# Mutating a nanobody against a DUF1801 protein

The target is a DUF1801 domain-containing protein from Hyphobacterium sp.

Target sequence: MTKTPNTYFAQIEESLAPIALALRETVLRAAPELTEKLAWGFPCYVGKERIFSIIAQSGWVNLQLWYGAALADRFGRIEGTGKSLRHVKIRSLGEVDDGLAEIIKAAIVLDASDPRRVA

Starting nanobody, numbered sequentially along the chain: QVKLQESGGGLVQPGGSLRLSCASSVPDFSDYDIGWYRQAPGKQRELVAGIFYDGTTYYADSVKGRFTISRDDAKNTVFLQMNSLTTEDTAVYYCNAISLRRGVFEEYWGQGTQVTVSS

Every structure and binding outcome here is a computed prediction, with no laboratory measurement behind it.

## Round 1: Y53V

The binder's Y53, in CDR2, hydrogen-bonds to target Y67 and rests against both it and target R116. Would ordering Y53V give you a better binder?

Result: No, a worse one is predicted. The model finds no convincing placement for the mutant, perhaps because valine lacks an aromatic ring's reach and broad face. The parent sequence, meaning the best design so far, stays unchanged.

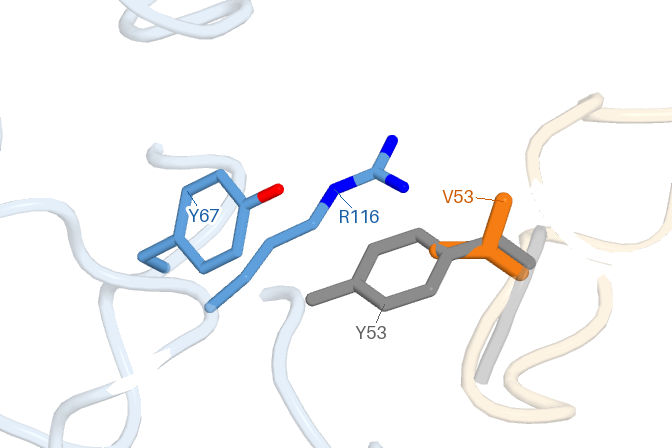
Y53V laid onto the earlier pose near target Y67 and R116, with the old side chain gray, the new one orange and target residues blue. Each close-up shows one of several predicted models, with close polar atoms joined by dashes; some don't hold up in repeat predictions, and the text doesn't count them.

## Round 2: G103T

G103, in CDR3, grazes target G47. How does G103T change binding?

Result: It leaves predicted binding about as is, and is not kept. The threonine only brushes target K48, suggesting a peripheral position.

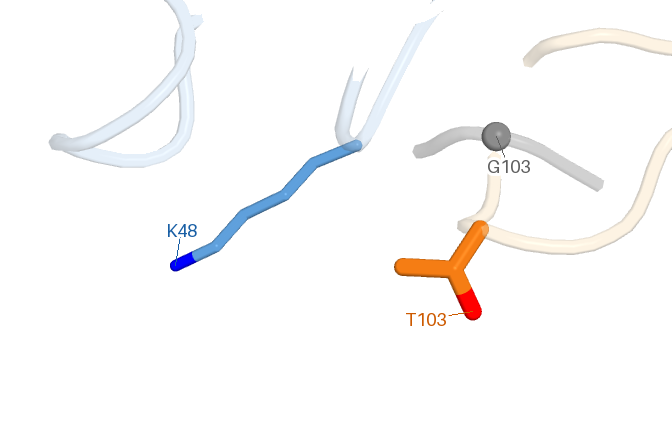
G103T beside target K48, with the old binder laid onto the new pose.

## Round 3: R101E

CDR3's R101 lies against target E49, close to the like charge of target R116. Does R101E weaken binding?

Result: Yes, it is predicted to, so arginine stays. No reliable complex emerges. Glutamate might suit target R116, but it is probably repelled by target E49.

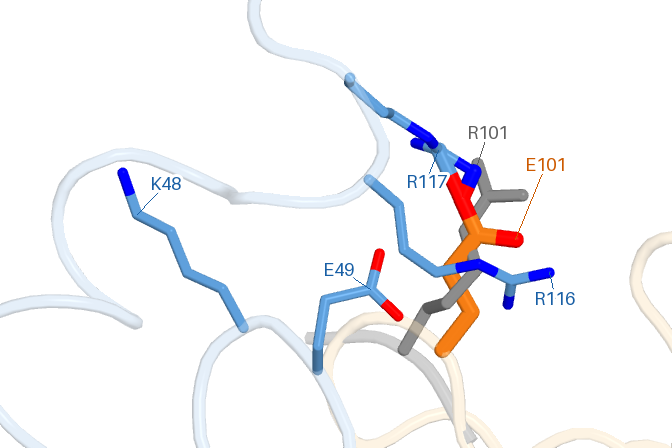
R101E with target K48, E49, R116 and R117.

## Round 4: D33L

D33, in CDR1, forms a salt bridge with target R50 and leans on target W40. How would you rate D33L?

Result: Harmful to predicted binding, and dropped. The binding geometry becomes uncertain. Leucine is roughly aspartate's shape but cannot pair with arginine, which is the likely cost.

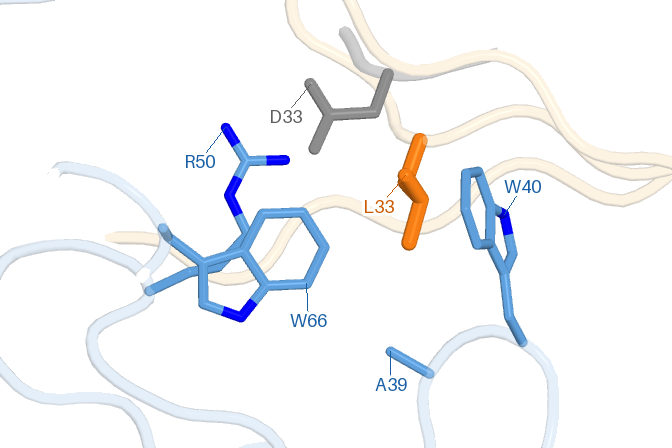
D33L with target A39, W40, R50 and W66.

## Round 5: D33Y

The binder's D33 still meets target W40 and R50. Is D33Y expected to enhance or reduce affinity?

Result: It is expected to reduce it greatly, so aspartate remains. The mutant cannot be placed with confidence. Tyrosine gives up the charge, and its bulk may also crowd the site.

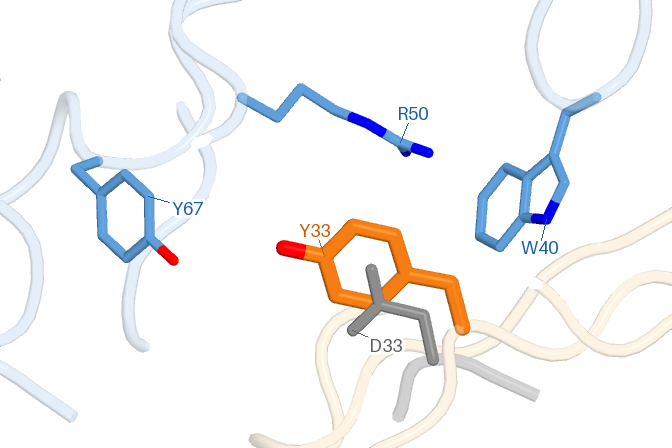
D33Y with target W40, R50 and Y67.

## Round 6: Y58S

Y58, in CDR2, makes only glancing contact with target W40. Would Y58S give you a better binder than the parent sequence?

Result: No, the prediction is a worse binder, and tyrosine stays. No dependable pose is found, a loss that the faint original contact does not explain.

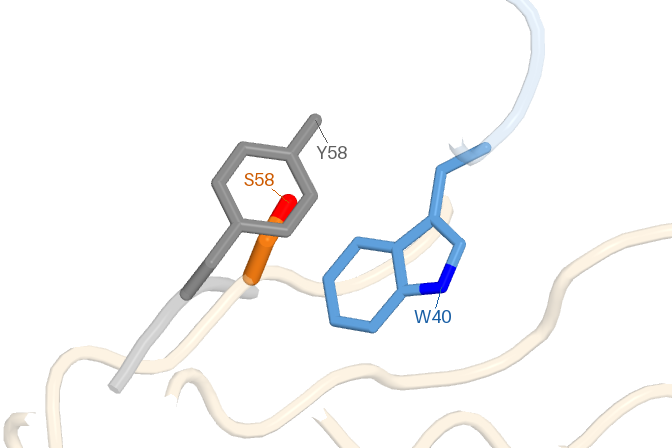
Y58S beside target W40.

## Round 7: N96S

N96, at the start of CDR3, just reaches target W40. What does N96S do to binding?

Result: It erodes predicted binding and is discarded. The model cannot settle on a complex. The shorter serine may leave a gap beside the tryptophan.

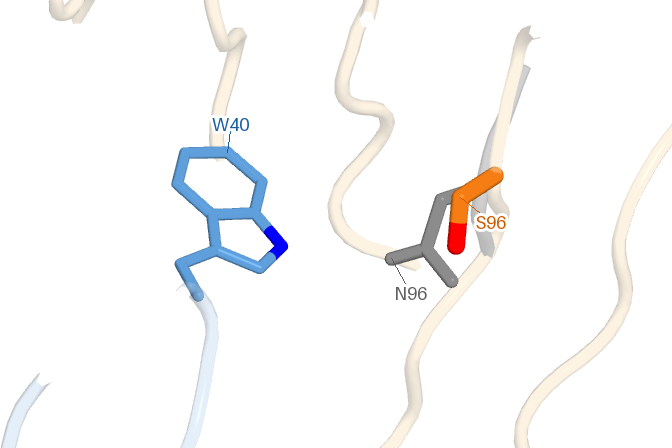
N96S beside target W40.

## Round 8: G50L

The binder's G50, in CDR2, skims target W40. Does G50L weaken binding?

Result: No, modelled binding looks about the same, and glycine stays. Leucine presses against target W40, as does binder L100, but binder L47 loses that contact and L100 leaves target V46. The gains and losses may cancel.

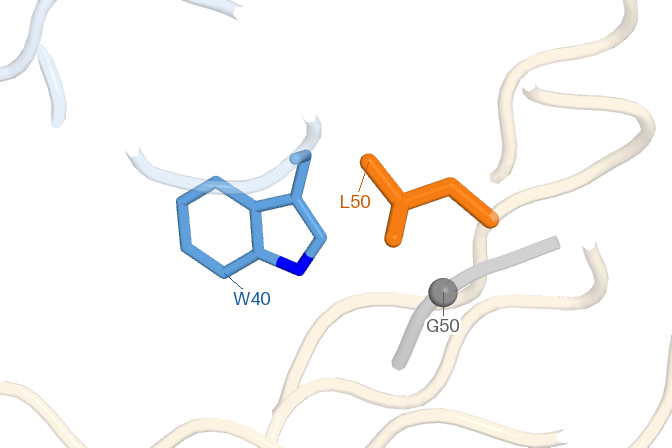
G50L beside target W40.

## Round 9: N96V

The binder's polar N96 still sits at the fringe of target W40. How does N96V rate as a mutation?

Result: Beneficial, by prediction, and N96V enters the parent sequence. Valine nestles against target W40, probably suiting its nonpolar ring better than asparagine or serine does. Binder D33 gains a hydrogen bond to that tryptophan, binder Y53 gains one to the target's W66 backbone, and binder F52 meets target L85. Binder D54 loses its bond to target S84.

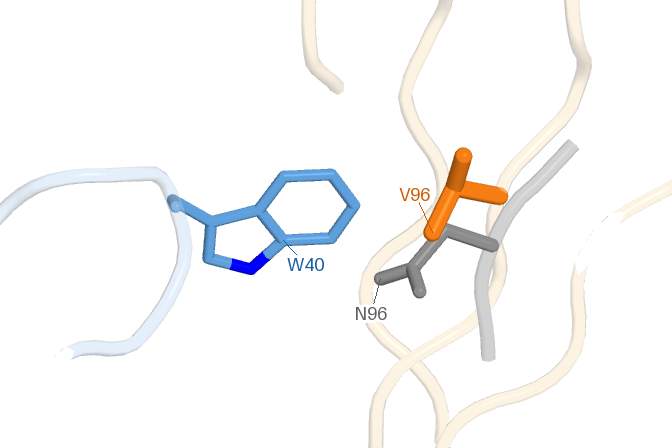
N96V beside target W40.

## Round 10: G50V

In the new parent sequence, G50 has no consistent contact with the target. Should we expect G50V to enhance or reduce affinity?

Result: It is expected to enhance it greatly, and G50V is carried forward. Valine sits against target W40, which binder F52 ceases to touch. Binder D54 reaches target L85, and binder R101 forms a salt bridge with target E49.

Compact valine may fill the space more neatly than leucine. However, G50L was tried without N96V, so size may not be the whole difference.

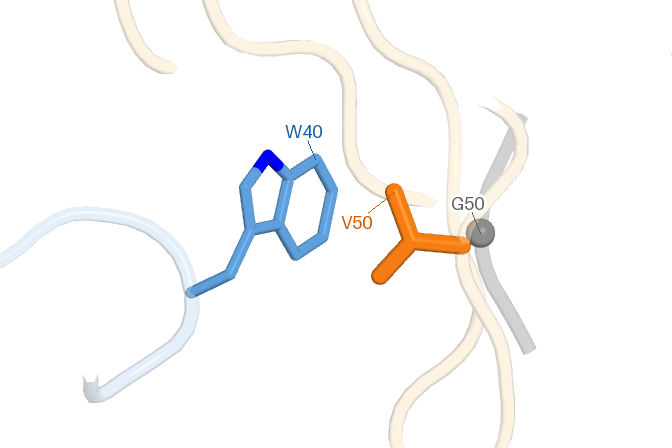
G50V beside target W40.

## Round 11: T56S

T56, in CDR2, lightly brushes target G82 and L85. Would ordering T56S get you a better binder?

Result: No, an equivalent one is predicted, so threonine stays. Serine makes the same light contacts, suggesting that threonine's methyl group adds little.

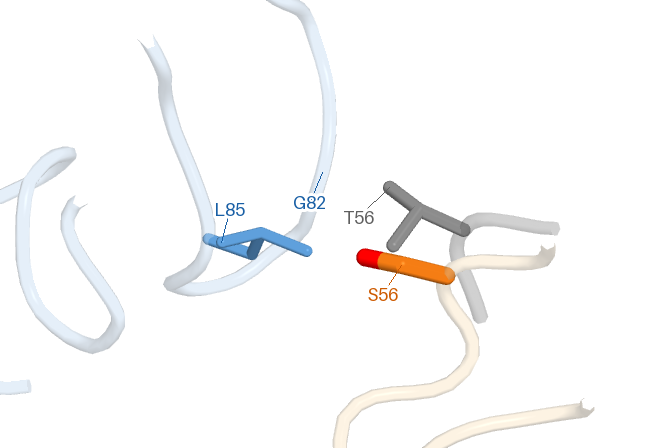
T56S with target G82 and L85.

## Round 12: D33N

The binder's D33 now touches and hydrogen-bonds to target W40 while pairing with target R50. How does D33N affect binding?

Result: It severely erodes predicted binding and is rejected. No trustworthy pose remains. Asparagine keeps aspartate's size and can still hydrogen-bond, so the negative charge appears to be what all three replacements lack.

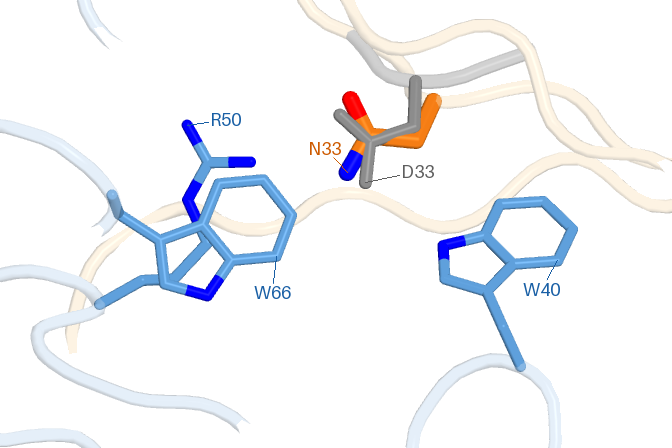
D33N with target W40, R50 and W66.

## Round 13: I98L

I98, in CDR3, rests on target W40. Does I98L weaken binding?

Result: No, computed binding looks essentially unaffected, and isoleucine stays. Leucine keeps that contact and adds target A39, so either hydrophobic shape seems to fit.

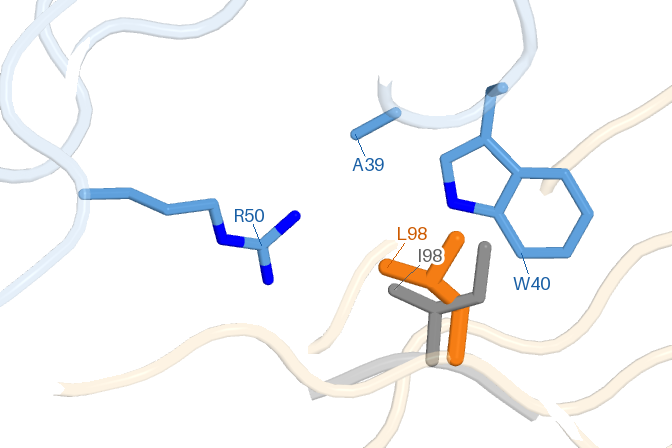
I98L with target A39, W40 and R50.

## Round 14: F52D

F52, in CDR2, lies against target W66 and L85. What rating would you give F52D?

Result: Very harmful to predicted binding, so it is dropped. Aspartate still meets target W66 but loses L85. Replacing a large ring with a charge probably costs both packing and hydration on this nonpolar patch.

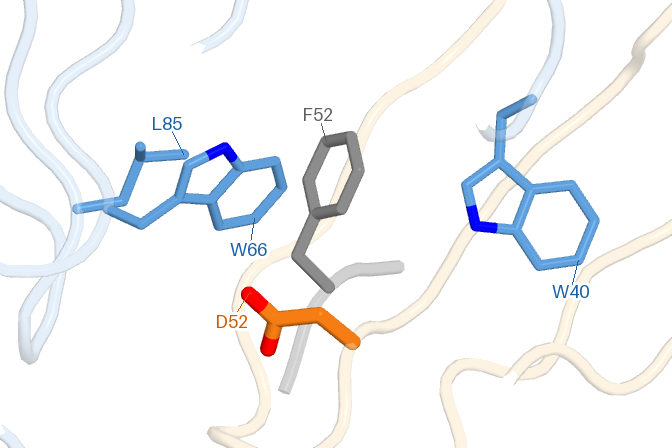
F52D with target W40, W66 and L85.

## Round 15: G35S

G35, in CDR1, is only just in contact with target W40. Is G35S expected to raise or lower affinity?

Result: It is expected to lower it sharply, so glycine remains. Serine also only grazes the tryptophan, and contacts shift elsewhere: binder D33 loses its hydrogen bond to target W40, while binder F52 gains contact with that ring. Even a small polar side chain may disturb the fit here.

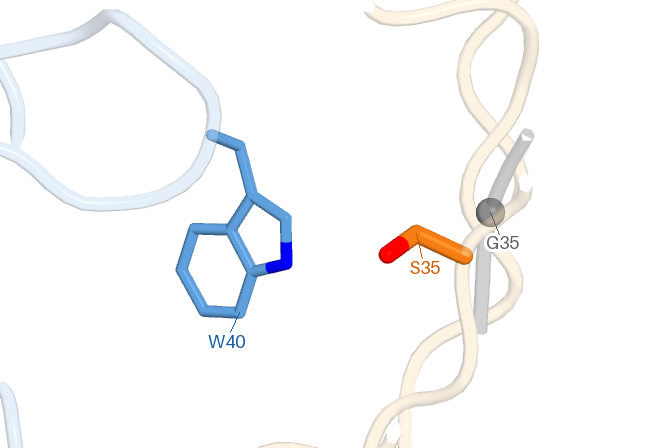
G35S beside target W40.

## Round 16: D31Y

D31, in CDR1, forms a salt bridge with target R116. Would D31Y give you a better binder than you have now?

Result: No, a roughly equivalent one is predicted, and aspartate stays. Tyrosine finds no lasting contact, so the salt bridge seems dispensable, perhaps because water screens it.

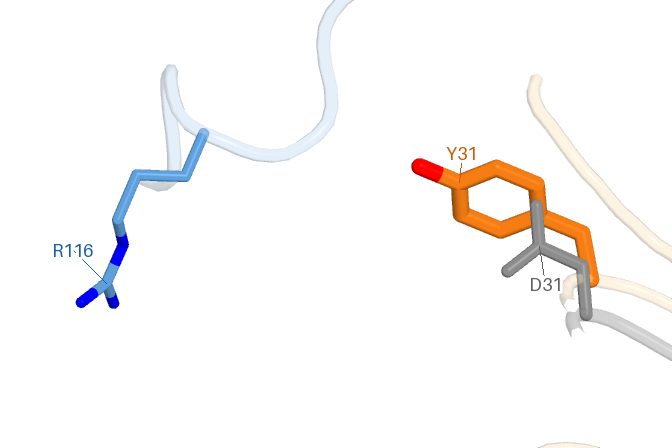
D31Y beside target R116.

## Round 17: Y53F

The binder's Y53 now leans on target W66 and hydrogen-bonds to its backbone. How does Y53F change binding?

Result: It boosts predicted binding and joins the parent sequence. Phenylalanine gives up the hydrogen bond but contacts target R50, W66 and Y67, while binder R102 gains contact with target K48. Taken with Y53V, this suggests that the ring is what matters, and that it settles better without the hydroxyl.

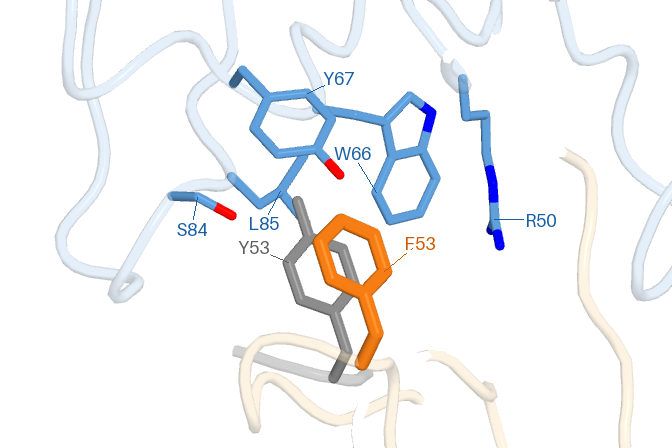
Y53F with target R50, W66, Y67, S84 and L85.

## The final design

The best design carries G50V+Y53F+N96V. It is predicted to bind far better than the starting nanobody, with a confidently modelled interface.

Final sequence: QVKLQESGGGLVQPGGSLRLSCASSVPDFSDYDIGWYRQAPGKQRELVAVIFFDGTTYYADSVKGRFTISRDDAKNTVFLQMNSLTTEDTAVYYCVAISLRRGVFEEYWGQGTQVTVSS

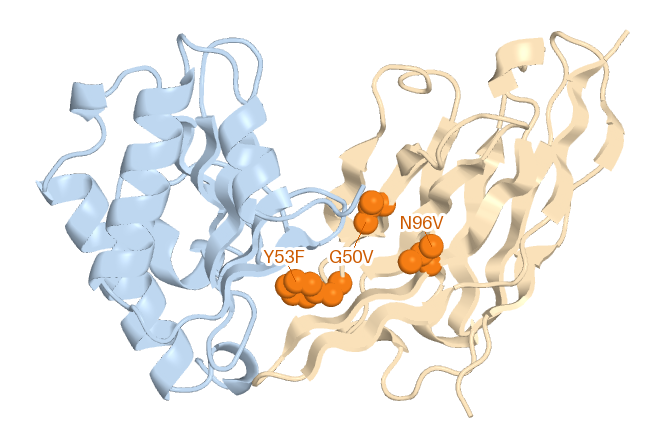
The whole final complex, with the target pale blue, the binder pale orange and the side chains of G50V+Y53F+N96V as orange spheres.

## What this target wants

The predictions favor a snug, largely nonpolar surround for target W40. Valines at binder positions 50 and 96 provide it, alongside framework Y37 and L47 and either isoleucine or leucine at 98. They also favor phenylalanine at binder positions 52 and 53, against the patch around target W66.

Charges matter unequally. The binder's D33, paired with target R50, tolerates none of the replacements tried, and its R101, beside target E49, is preferred over glutamate. The salt bridge from binder D31 appears optional. CDR3 completes the modelled interface through L100, R102 and F105, whose preferences are untested.

On the binder, the predictions argue against neutralizing D33, reversing the charge of R101, replacing the ring at 52 with aspartate or at 53 with valine, and putting serine at 35, 58 or 96. Those last three positions first appear to touch target W40 only lightly, so a faint contact there is no assurance that a residue is free to change.